A tryptophan on a loop is the most distinctive residue of this site, which also takes in several strands bearing aromatic, aliphatic and charged side chains. The target is a DUF3168 domain-containing protein from Vibrio, possibly a single domain of it, and the binder is a nanobody. All structures and outcomes here come from a structural model and are unverified by experiment.

Target sequence: MSEQLKAWIESLLDIKYQYSMGAWVDNETVQYMCAIYNMGGAPVDVDTRRPRFRILLVGPVNGRQFGATLLSDIELLIQESIDGTVPCGAAAIRAMTEPSGVGYTEENRPFVSVDFQLTY

Starting nanobody: EVKLVESGGGLVQPGGSLRLSCAASGSTSSLLWMGWYRQTPGKQRDLVADISIFGGPIYGDSVKGRFTISRDNTKNTVYLQMNSLKPEDTAVYYCYGLTRSNNQYWGQGTQVTVSS

The predicted pose of the binder on its target:
């Protein structure tokens, strides 16, 4: 499920992000990170056939200027979800949010996120 | 463990405003995102807005431009300013928190009713 989503994202983006599944693990030696959070468990009303995921892209230490690059990558994923391919095994993928505004970590890493819902 | 307590819900006329607050207590430094979902009867919870500890707000499509989320990290509190309220905004609003290690926390919910 999340592995297929990772493969879909990885196939679409030129930047070689380091992927973390289910949690973000800080790695000071990695400049571009992608964390995939399984949101699928909104606790009382989640349809088990339509899991939701949050995609978090994180840019370089002291790299505030690369926030626009992350936004561009998120927009590419959204566009593909509208008129392109779907992750392996899914019937559909849909953006549930606009891209976030750019946030910054204490190390001045830019980050952006977006939520997708997959249908199986 | 984290505890989330909402406040600020109530009855308001169309076009009016409300401000929701959610205070977090416990292991609050682990909360990467805090925000709000809402649920109407017979429907699943929808994301209203959330914001990370470092900024970067996200809004659901139906509330963008009308709602503003903000976060006071010194008080471990997230706020939702709801303007230009419409009857379709009527729902139970749940505070939500997500840690970097993907632990999820929910508040008890607060009712917002927009009715003339």
């Amino acid at each position: 499920m999340s592995e297929q989503l990772k493969a879909w994202i990885e196939s679409l983006l030129d930047i070689k992000y380091q992927y973390s599944m289910g949690a973000w693990v800080d790695n000071e030696t990695v400049q571009y990170m992608c964390a995939i959070y399984n949101m699928g468990g909104a606790p009382v009303d989640v349809d088990t056939r339509r899991p939701r995921f949050r995609i978090l892209l994180v840019g370089p230490v002291n790299g505030r200027q690369f926030g626009a690059t992350l936004l561009s990558d998120i927009e590419l994923l959204i566009q593909e979800s509208i008129d392109g391919t779907v992750p392996c095994g899914a019937a559909a993928i849909r953006a549930m949010t606009e891209p976030s505004g750019v946030g910054y970590t204490e190390e001045n890493r830019p980050f952006v996120s977006v939520d997708f819902q997959l249908t199986y | 463990e984290v505890k989330l307590v909402e406040s600020g819900g109530g009855l308001v006329q169309p076009g009016g405003s409300l401000r929701l607050s959610c205070a977090a207590s416990g292991s609050t430094s682990s909360l990467l995102w805090m925000g709000w979902y809402r649920q109407t009867p017979g429907k699943q919870r929808d994301l209203v807005a959330d914001i990370s500890i470092f900024g970067g707000p996200i809004y659901g499509d139906s509330v963008k431009g009308r709602f503003t989320i903000s976060r006071d990290n010194t008080k471990n509190t997230v706020y939702l300013q709801m303007n230009s309220l419409k009857p379709e905004d009527t729902a139970v609003y749940y505070c939500y928190g997500l840690t970097r290690s993907n632990n999820q926390y929910w508040g008890q919910g607060t009712q917002v009713t927009v009715s003339s």

Numbering runs sequentially along each chain, without an antibody scheme. Each trial alters the current lead, initially the starting nanobody, and is compared with it.

## Trial 1: L32I

The binder's Leu32, in CDR1, rests against target Trp24. L32I is predicted to be strongly deleterious and is discarded. The model can no longer place the nanobody reliably. Isoleucine matches leucine in size but branches closer to the backbone, so this position may be sensitive to shape.

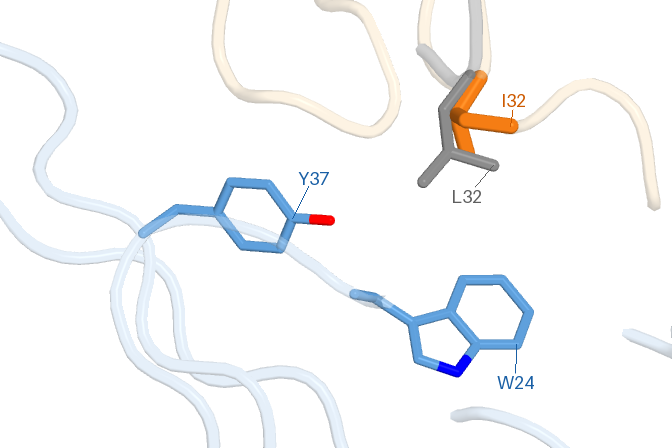
L32I near target Trp24 and Tyr37, with the old side chain in gray, the new in orange and target residues in blue. Throughout, dashed lines are the polar contacts of just the one model drawn; the description keeps to bonds found in a majority of the models.

## Trial 2: S52A and Y59D

In the binder's CDR2, Ser52 touches target Phe111, while Tyr59 grazes target Thr97 and Glu98. With S52A and Y59D, predicted binding is reduced, so the lead stands. Ala52 still meets Phe111, but Asp59 finds no lasting partner, and the nanobody shifts. An acid near Glu98 may be unfavorable, though neither change is tested alone.

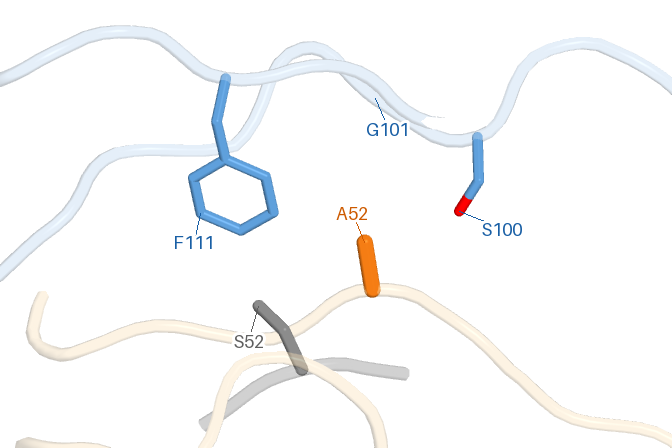
S52A beside target Ser100, Gly101 and Phe111.

## Trial 3: L98M

Leu98, in the binder's CDR3, lies against target Met39. L98M is predicted to be beneficial and joins the current lead. Met98 keeps that contact and also reaches target Tyr37. Its longer, flexible chain probably fills the space by these two residues better, and sulfur sits well against aromatic rings.

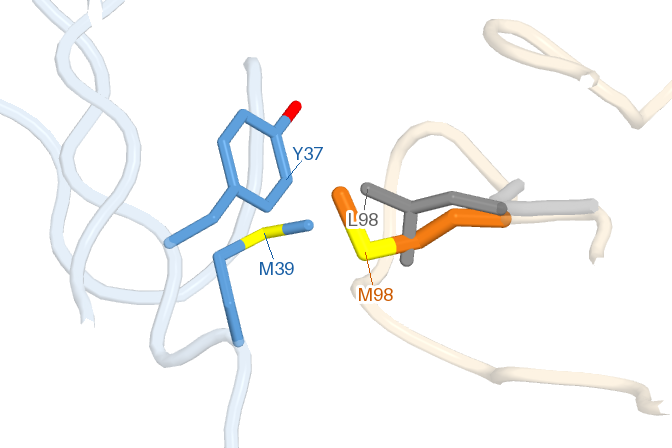
L98M with target Tyr37 and Met39.

## Trial 4: W33F

The binder's Trp33, in CDR1, spans target Tyr37, Arg54, Leu56 and Phe111. W33F reduces predicted binding and is not kept. Phe33 loses Tyr37 while holding the others, which suggests that a single ring covers this broad patch less well than an indole.

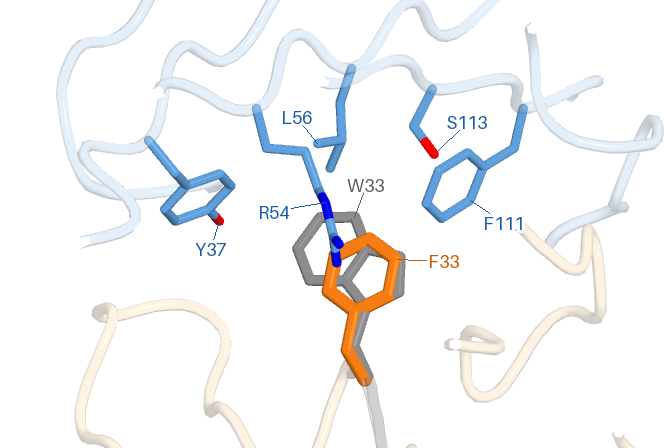
W33F among target Tyr37, Arg54, Leu56, Phe111 and Ser113.

## Trial 5: P57N and Q104H

The binder's Pro57, in CDR2, forms a backbone hydrogen bond with target Gly101, and its Gln104, in CDR3, skims the target from Asn38 to Ala42. Together, P57N and Q104H improve predicted binding, and both are carried forward.

Asn57 preserves the backbone bond. His104 hydrogen-bonds to the backbone of target Asn38 and leans on Met39, while binder Asn102 gains contact with target Gly22. A ring that can both pack and hydrogen-bond plausibly suits this spot, but the credit belongs to the pair.

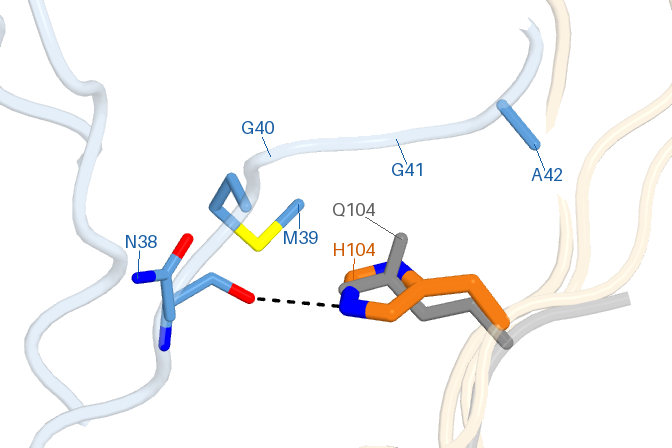
Q104H along the target stretch from Asn38 to Ala42.

## Trial 6: G56H

Gly56, in the binder's CDR2, sits lightly against target Gly101, Val102 and Gly103. Predicted binding falls sharply with G56H, and the change is dropped. His56 contacts that loop and Phe111, hydrogen-bonding to target Ser100 and the Gly101 backbone. However, binder Trp33 loses target Tyr37 and Leu56. The added bulk may gain local contacts at the expense of more valuable central packing.

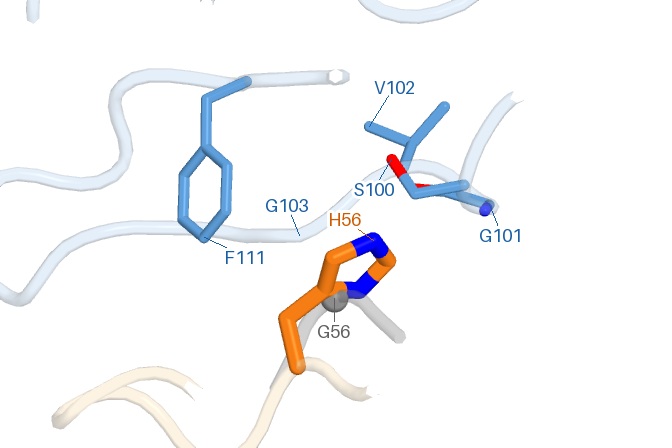
G56H beside target Ser100 to Gly103 and Phe111.

## Trial 7: S101A

The binder's Ser101, in CDR3, only brushes target Gly22 and Ala23. S101A is predicted to be neutral, and the lead keeps serine. Alanine makes the same faint contact, so the hydroxyl appears to contribute little.

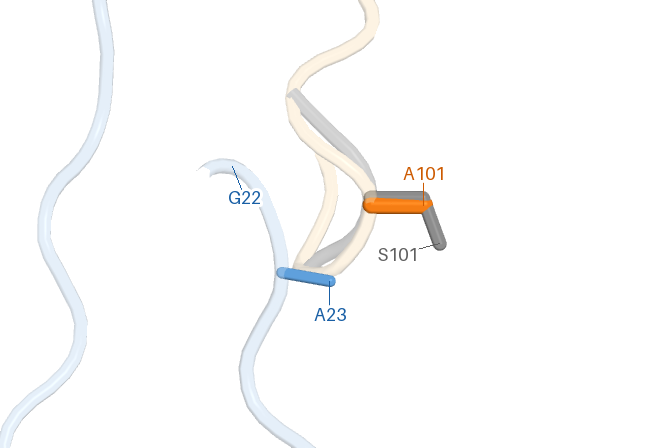
S101A near target Gly22 and Ala23.

## Trial 8: L32F and H104N

Binder Leu32 now touches target Trp24 and Phe111, while binder His104 engages the Asn38 backbone and Met39. L32F with H104N is predicted to be highly deleterious, and neither is retained.

Phe32 keeps both partners, and Asn104 bonds to the backbone of target Asn38 and Met39 but no longer packs on Met39. Binder Phe54 loses target Trp24 and its backbone bond to Tyr104. The larger ring at position 32 may crowd its neighbors, although the lost histidine could also matter.

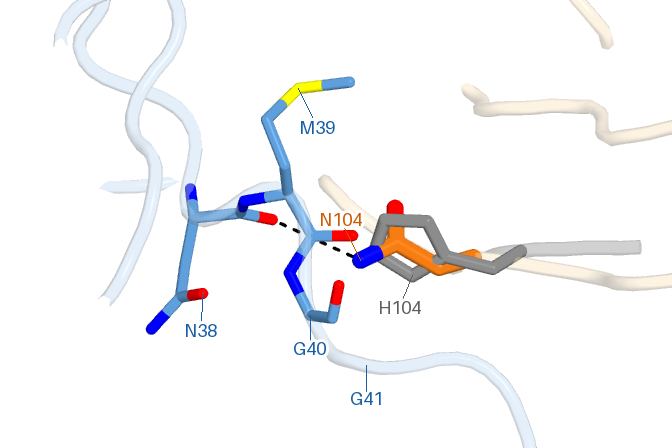
H104N beside target Asn38, Met39, Gly40 and Gly41.

## Trial 9: W33D and S52Y

Binder Trp33 covers the patch around target Arg54, and binder Ser52 meets target Phe111. After W33D and S52Y, predicted binding is greatly reduced, leaving the lead as it is. Asp33 forms a salt bridge with Arg54 but gives up the hydrophobic partners. Tyr52 lies against target Arg54, Ser100 and Ser113 in an altered pose. A charge pair probably cannot replace the indole's surface, and the bulky tyrosine may add to the disruption.

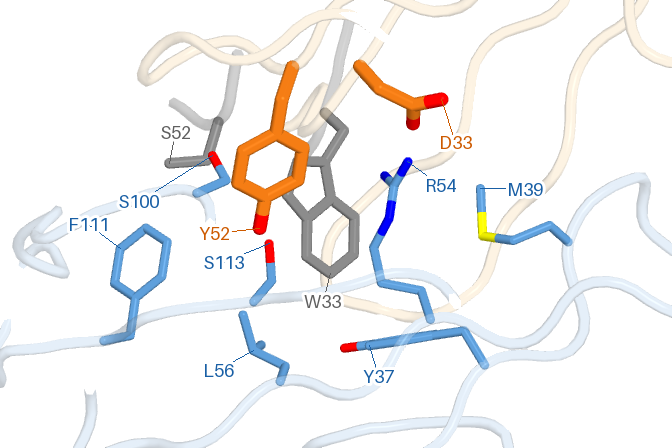
W33D and S52Y with target Tyr37, Arg54, Leu56, Ser100, Phe111 and Ser113.

## Trial 10: G55D and N102V

The binder's Gly55, in CDR2, grazes target Gly103. Its Asn102, in CDR3, contacts target Gly22 and Tyr37 and hydrogen-bonds to the Asn38 backbone. G55D with N102V lowers predicted binding steeply and is set aside. Neither new residue holds a stable contact, and the nanobody moves. Valine cannot make the amide's hydrogen bond, and aspartate may strain a turn suited to glycine; either could be responsible.

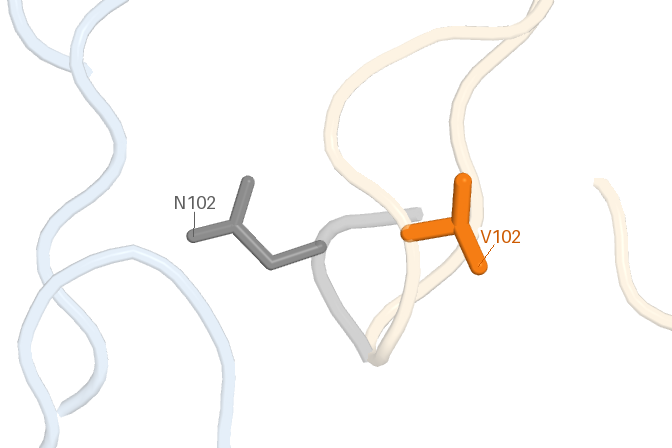
N102V, with the old binder laid onto the new pose and no target residue near enough to draw.

## Trial 11: D50R

Asp50, in the binder's CDR2, forms a salt bridge with target Arg54. D50R is predicted to be severely deleterious and goes no further. No dependable pose emerges, most likely because the change replaces an attraction with a bulky positive charge facing another.

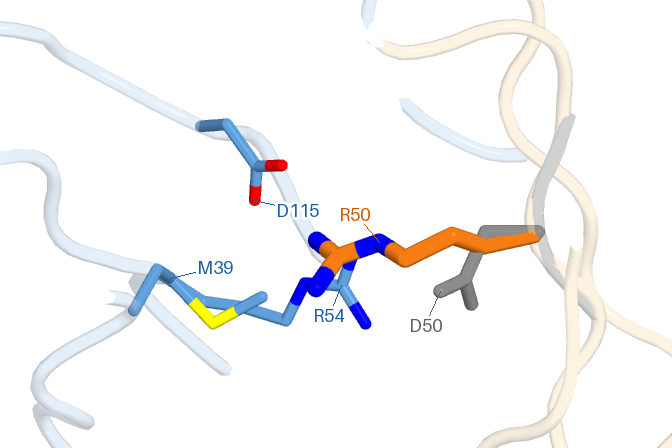
D50R, laid onto the earlier design's pose, near target Met39, Arg54 and Asp115.

## Trial 12: L32D

L32D replaces the binder leucine that touches target Trp24 and Phe111. Predicted binding is much reduced, and leucine stays. Asp32 makes no persistent contact, the pose moves, and binder Trp33 loses target Tyr37 and Phe111. Burying a carboxylate against aromatic rings is probably too costly. Given the isoleucine result, the position seems to need both leucine's nonpolar character and its shape.

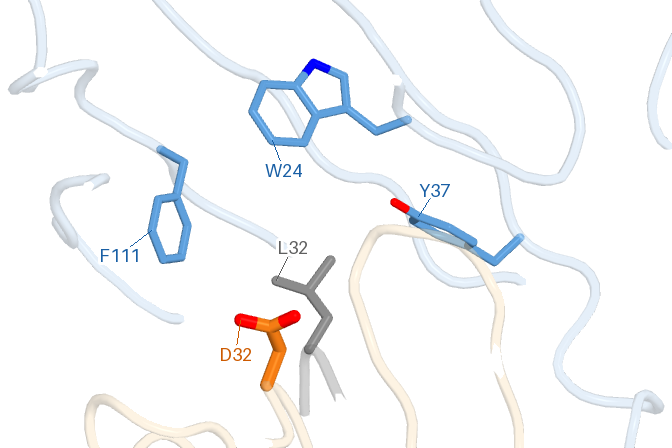
L32D near target Trp24, Tyr37 and Phe111.

## Trial 13: R100V

The binder's Arg100, in CDR3, lies along target Trp24, and its backbone hydrogen-bonds to the Trp24 backbone and to target Tyr37. R100V brings a large drop in predicted binding and is not adopted. The nanobody repositions, with Val100 against target Leu56 and Phe111, still hydrogen-bonded to Trp24 but no longer packed on it. Arginine's long chain and flat, charged tip probably suit the indole better than short, branched valine does.

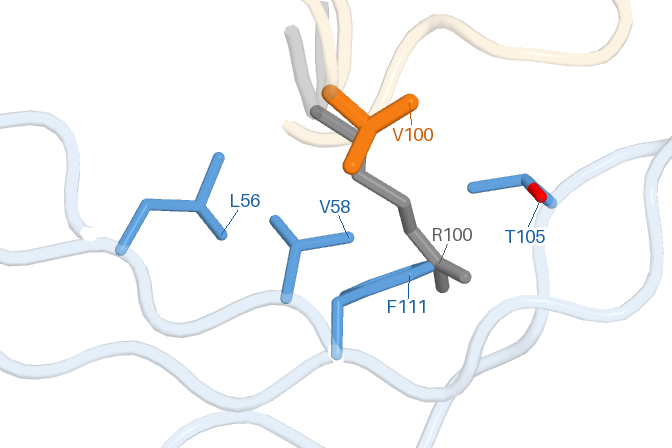
R100V, with the old binder laid onto the new pose, near target Leu56, Val58, Thr105 and Phe111.

## Trial 14: S52R and Y59W

Binder Ser52 touches target Phe111, whereas binder Tyr59 has no consistent partner in the current lead. The combination of S52R and Y59W is predicted to be strongly deleterious, so the lead is unchanged. Arg52 only grazes target Ser100, Trp59 finds no firm contact, and binder Phe54 loses its backbone bond as the pose shifts. Position 52 may lack room for large residues, though neither arginine nor tyrosine is tested there alone.

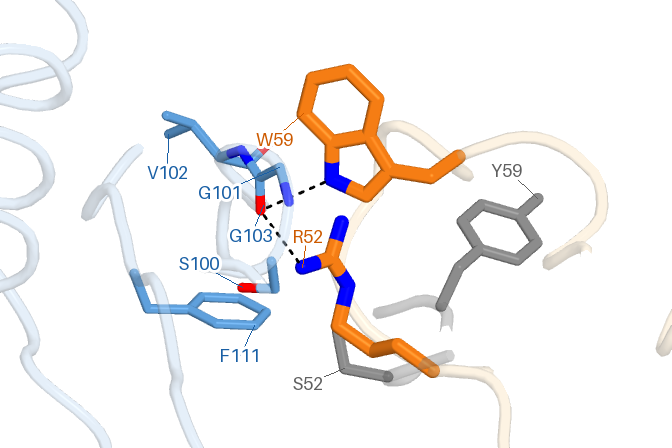
S52R and Y59W, with target Ser100 to Gly103 and Phe111.

## Trial 15: W33F

W33F is now applied to the lead carrying Met98, Asn57 and His104, where binder Trp33 still spans target Tyr37, Arg54, Leu56 and Phe111. Predicted binding is again reduced, and tryptophan remains. Phe33 holds only Arg54, while binder Leu32 trades target Phe111 for Tyr37. The smaller ring appears insufficient in both backgrounds.

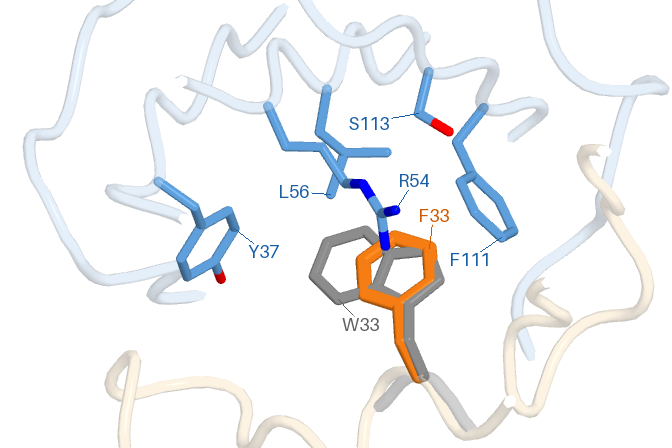
W33F with target Tyr37, Arg54, Leu56, Phe111 and Ser113.

## Trial 16: W33T and R100Q

Binder Trp33 lies across the target's strands, and binder Arg100 engages target Trp24 and Tyr37. W33T with R100Q cuts predicted binding heavily, and both are discarded. In a displaced pose, Thr33 touches target Met39 and hydrogen-bonds to Arg54, while Gln100 merely skims the Trp24 loop and Tyr37. Shrinking both side chains likely removes too much packing, though their shares cannot be separated.

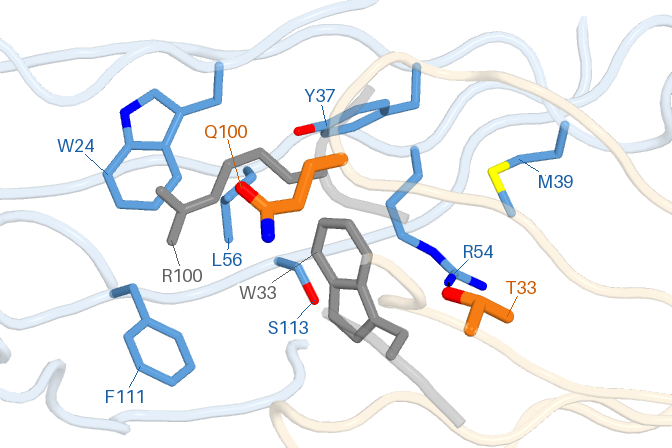
W33T and R100Q with target Trp24, Tyr37, Met39, Arg54, Leu56 and Phe111.

## Trial 17: W33R

W33R puts arginine where the binder's indole contacts target Tyr37, Arg54, Leu56 and Phe111. The change is predicted to be highly deleterious and is not kept. The model settles on no credible complex. Arginine lacks the broad aromatic face, as do all the substitutes tried here, and would probably also repel Arg54.

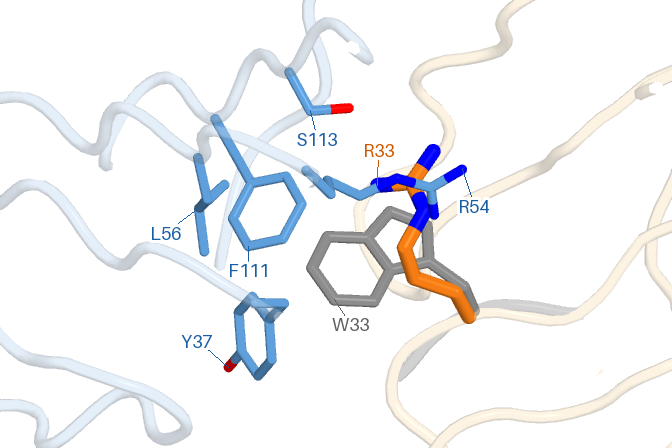
W33R, laid onto the earlier design's pose, among target Tyr37, Arg54, Leu56, Phe111 and Ser113.

## Trial 18: F54P

The binder's Phe54, in CDR2, contacts target Trp24, Gly103, Tyr104, Thr105 and Phe111, with a backbone hydrogen bond to Tyr104. F54P improves predicted binding and enters the current lead.

The pose shifts, and Pro54 rests on target Gly101 to Gly103 and Phe111, its backbone now bonded to Gly101. Binder Leu32 exchanges target Trp24 for Leu56. Binder Trp33 leaves Phe111 but hydrogen-bonds to target Ser113, and binder Ser29 bonds to target Glu106. Proline may stiffen the turn and let it nestle against the glycine-rich segment, though the gain could arise anywhere in the rearranged interface.

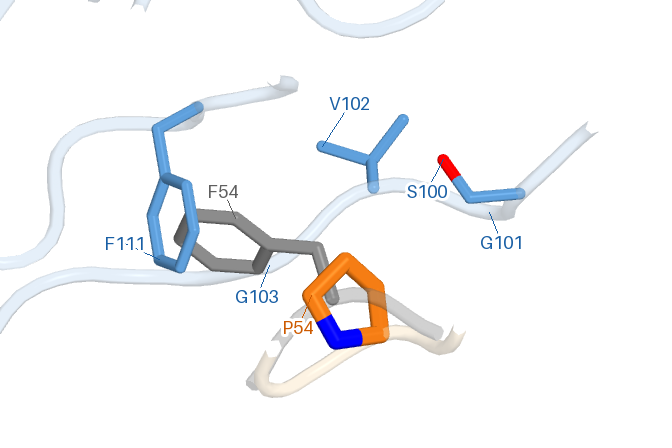
F54P, with the old binder laid onto the new pose, beside target Ser100 to Gly103 and Phe111.

## What the predictions favor

The best design carries F54P, P57N, L98M and Q104H. Its predicted binding is greatly improved over the start, and its interface is modelled with confidence.

Final nanobody: EVKLVESGGGLVQPGGSLRLSCAASGSTSSLLWMGWYRQTPGKQRDLVADISIPGGNIYGDSVKGRFTISRDNTKNTVYLQMNSLKPEDTAVYYCYGMTRSNNHYWGQGTQVTVSS

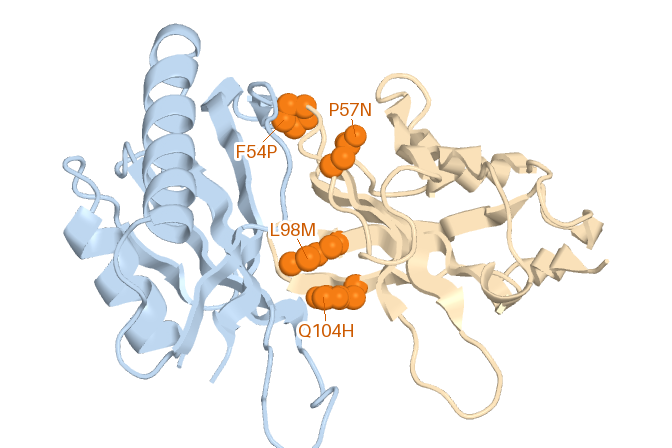
The final complex, with the target in pale blue, the binder in pale orange and side chains that differ from the start as orange spheres.

The predictions favor tryptophan at binder position 33, covering target Tyr37, Arg54, Leu56 and Ser113, with binder Asp50 paired to Arg54. Binder position 32 suits leucine, finally against target Leu56 and Phe111. In CDR3, flexible Met98 reaches target Tyr37, Met39 and Arg54, while Arg100 lies on target Trp24 and forms a salt bridge with Glu107.

CDR2 does best with compact residues facing the target's glycine-rich segment: proline at 54, glycine at 56 and, less certainly, serine at 52 and glycine at 55. Support for binder Asn57, Asn102 and His104 comes only from paired changes, and His104 has no clear contact in the final pose. Binder position 101 tolerates alanine.

The predictions argue against shrinking binder Trp33 or Arg100, reshaping or charging Leu32, setting a positive charge opposite target Arg54, and adding bulk to the CDR2 turn, even when it brings new hydrogen bonds.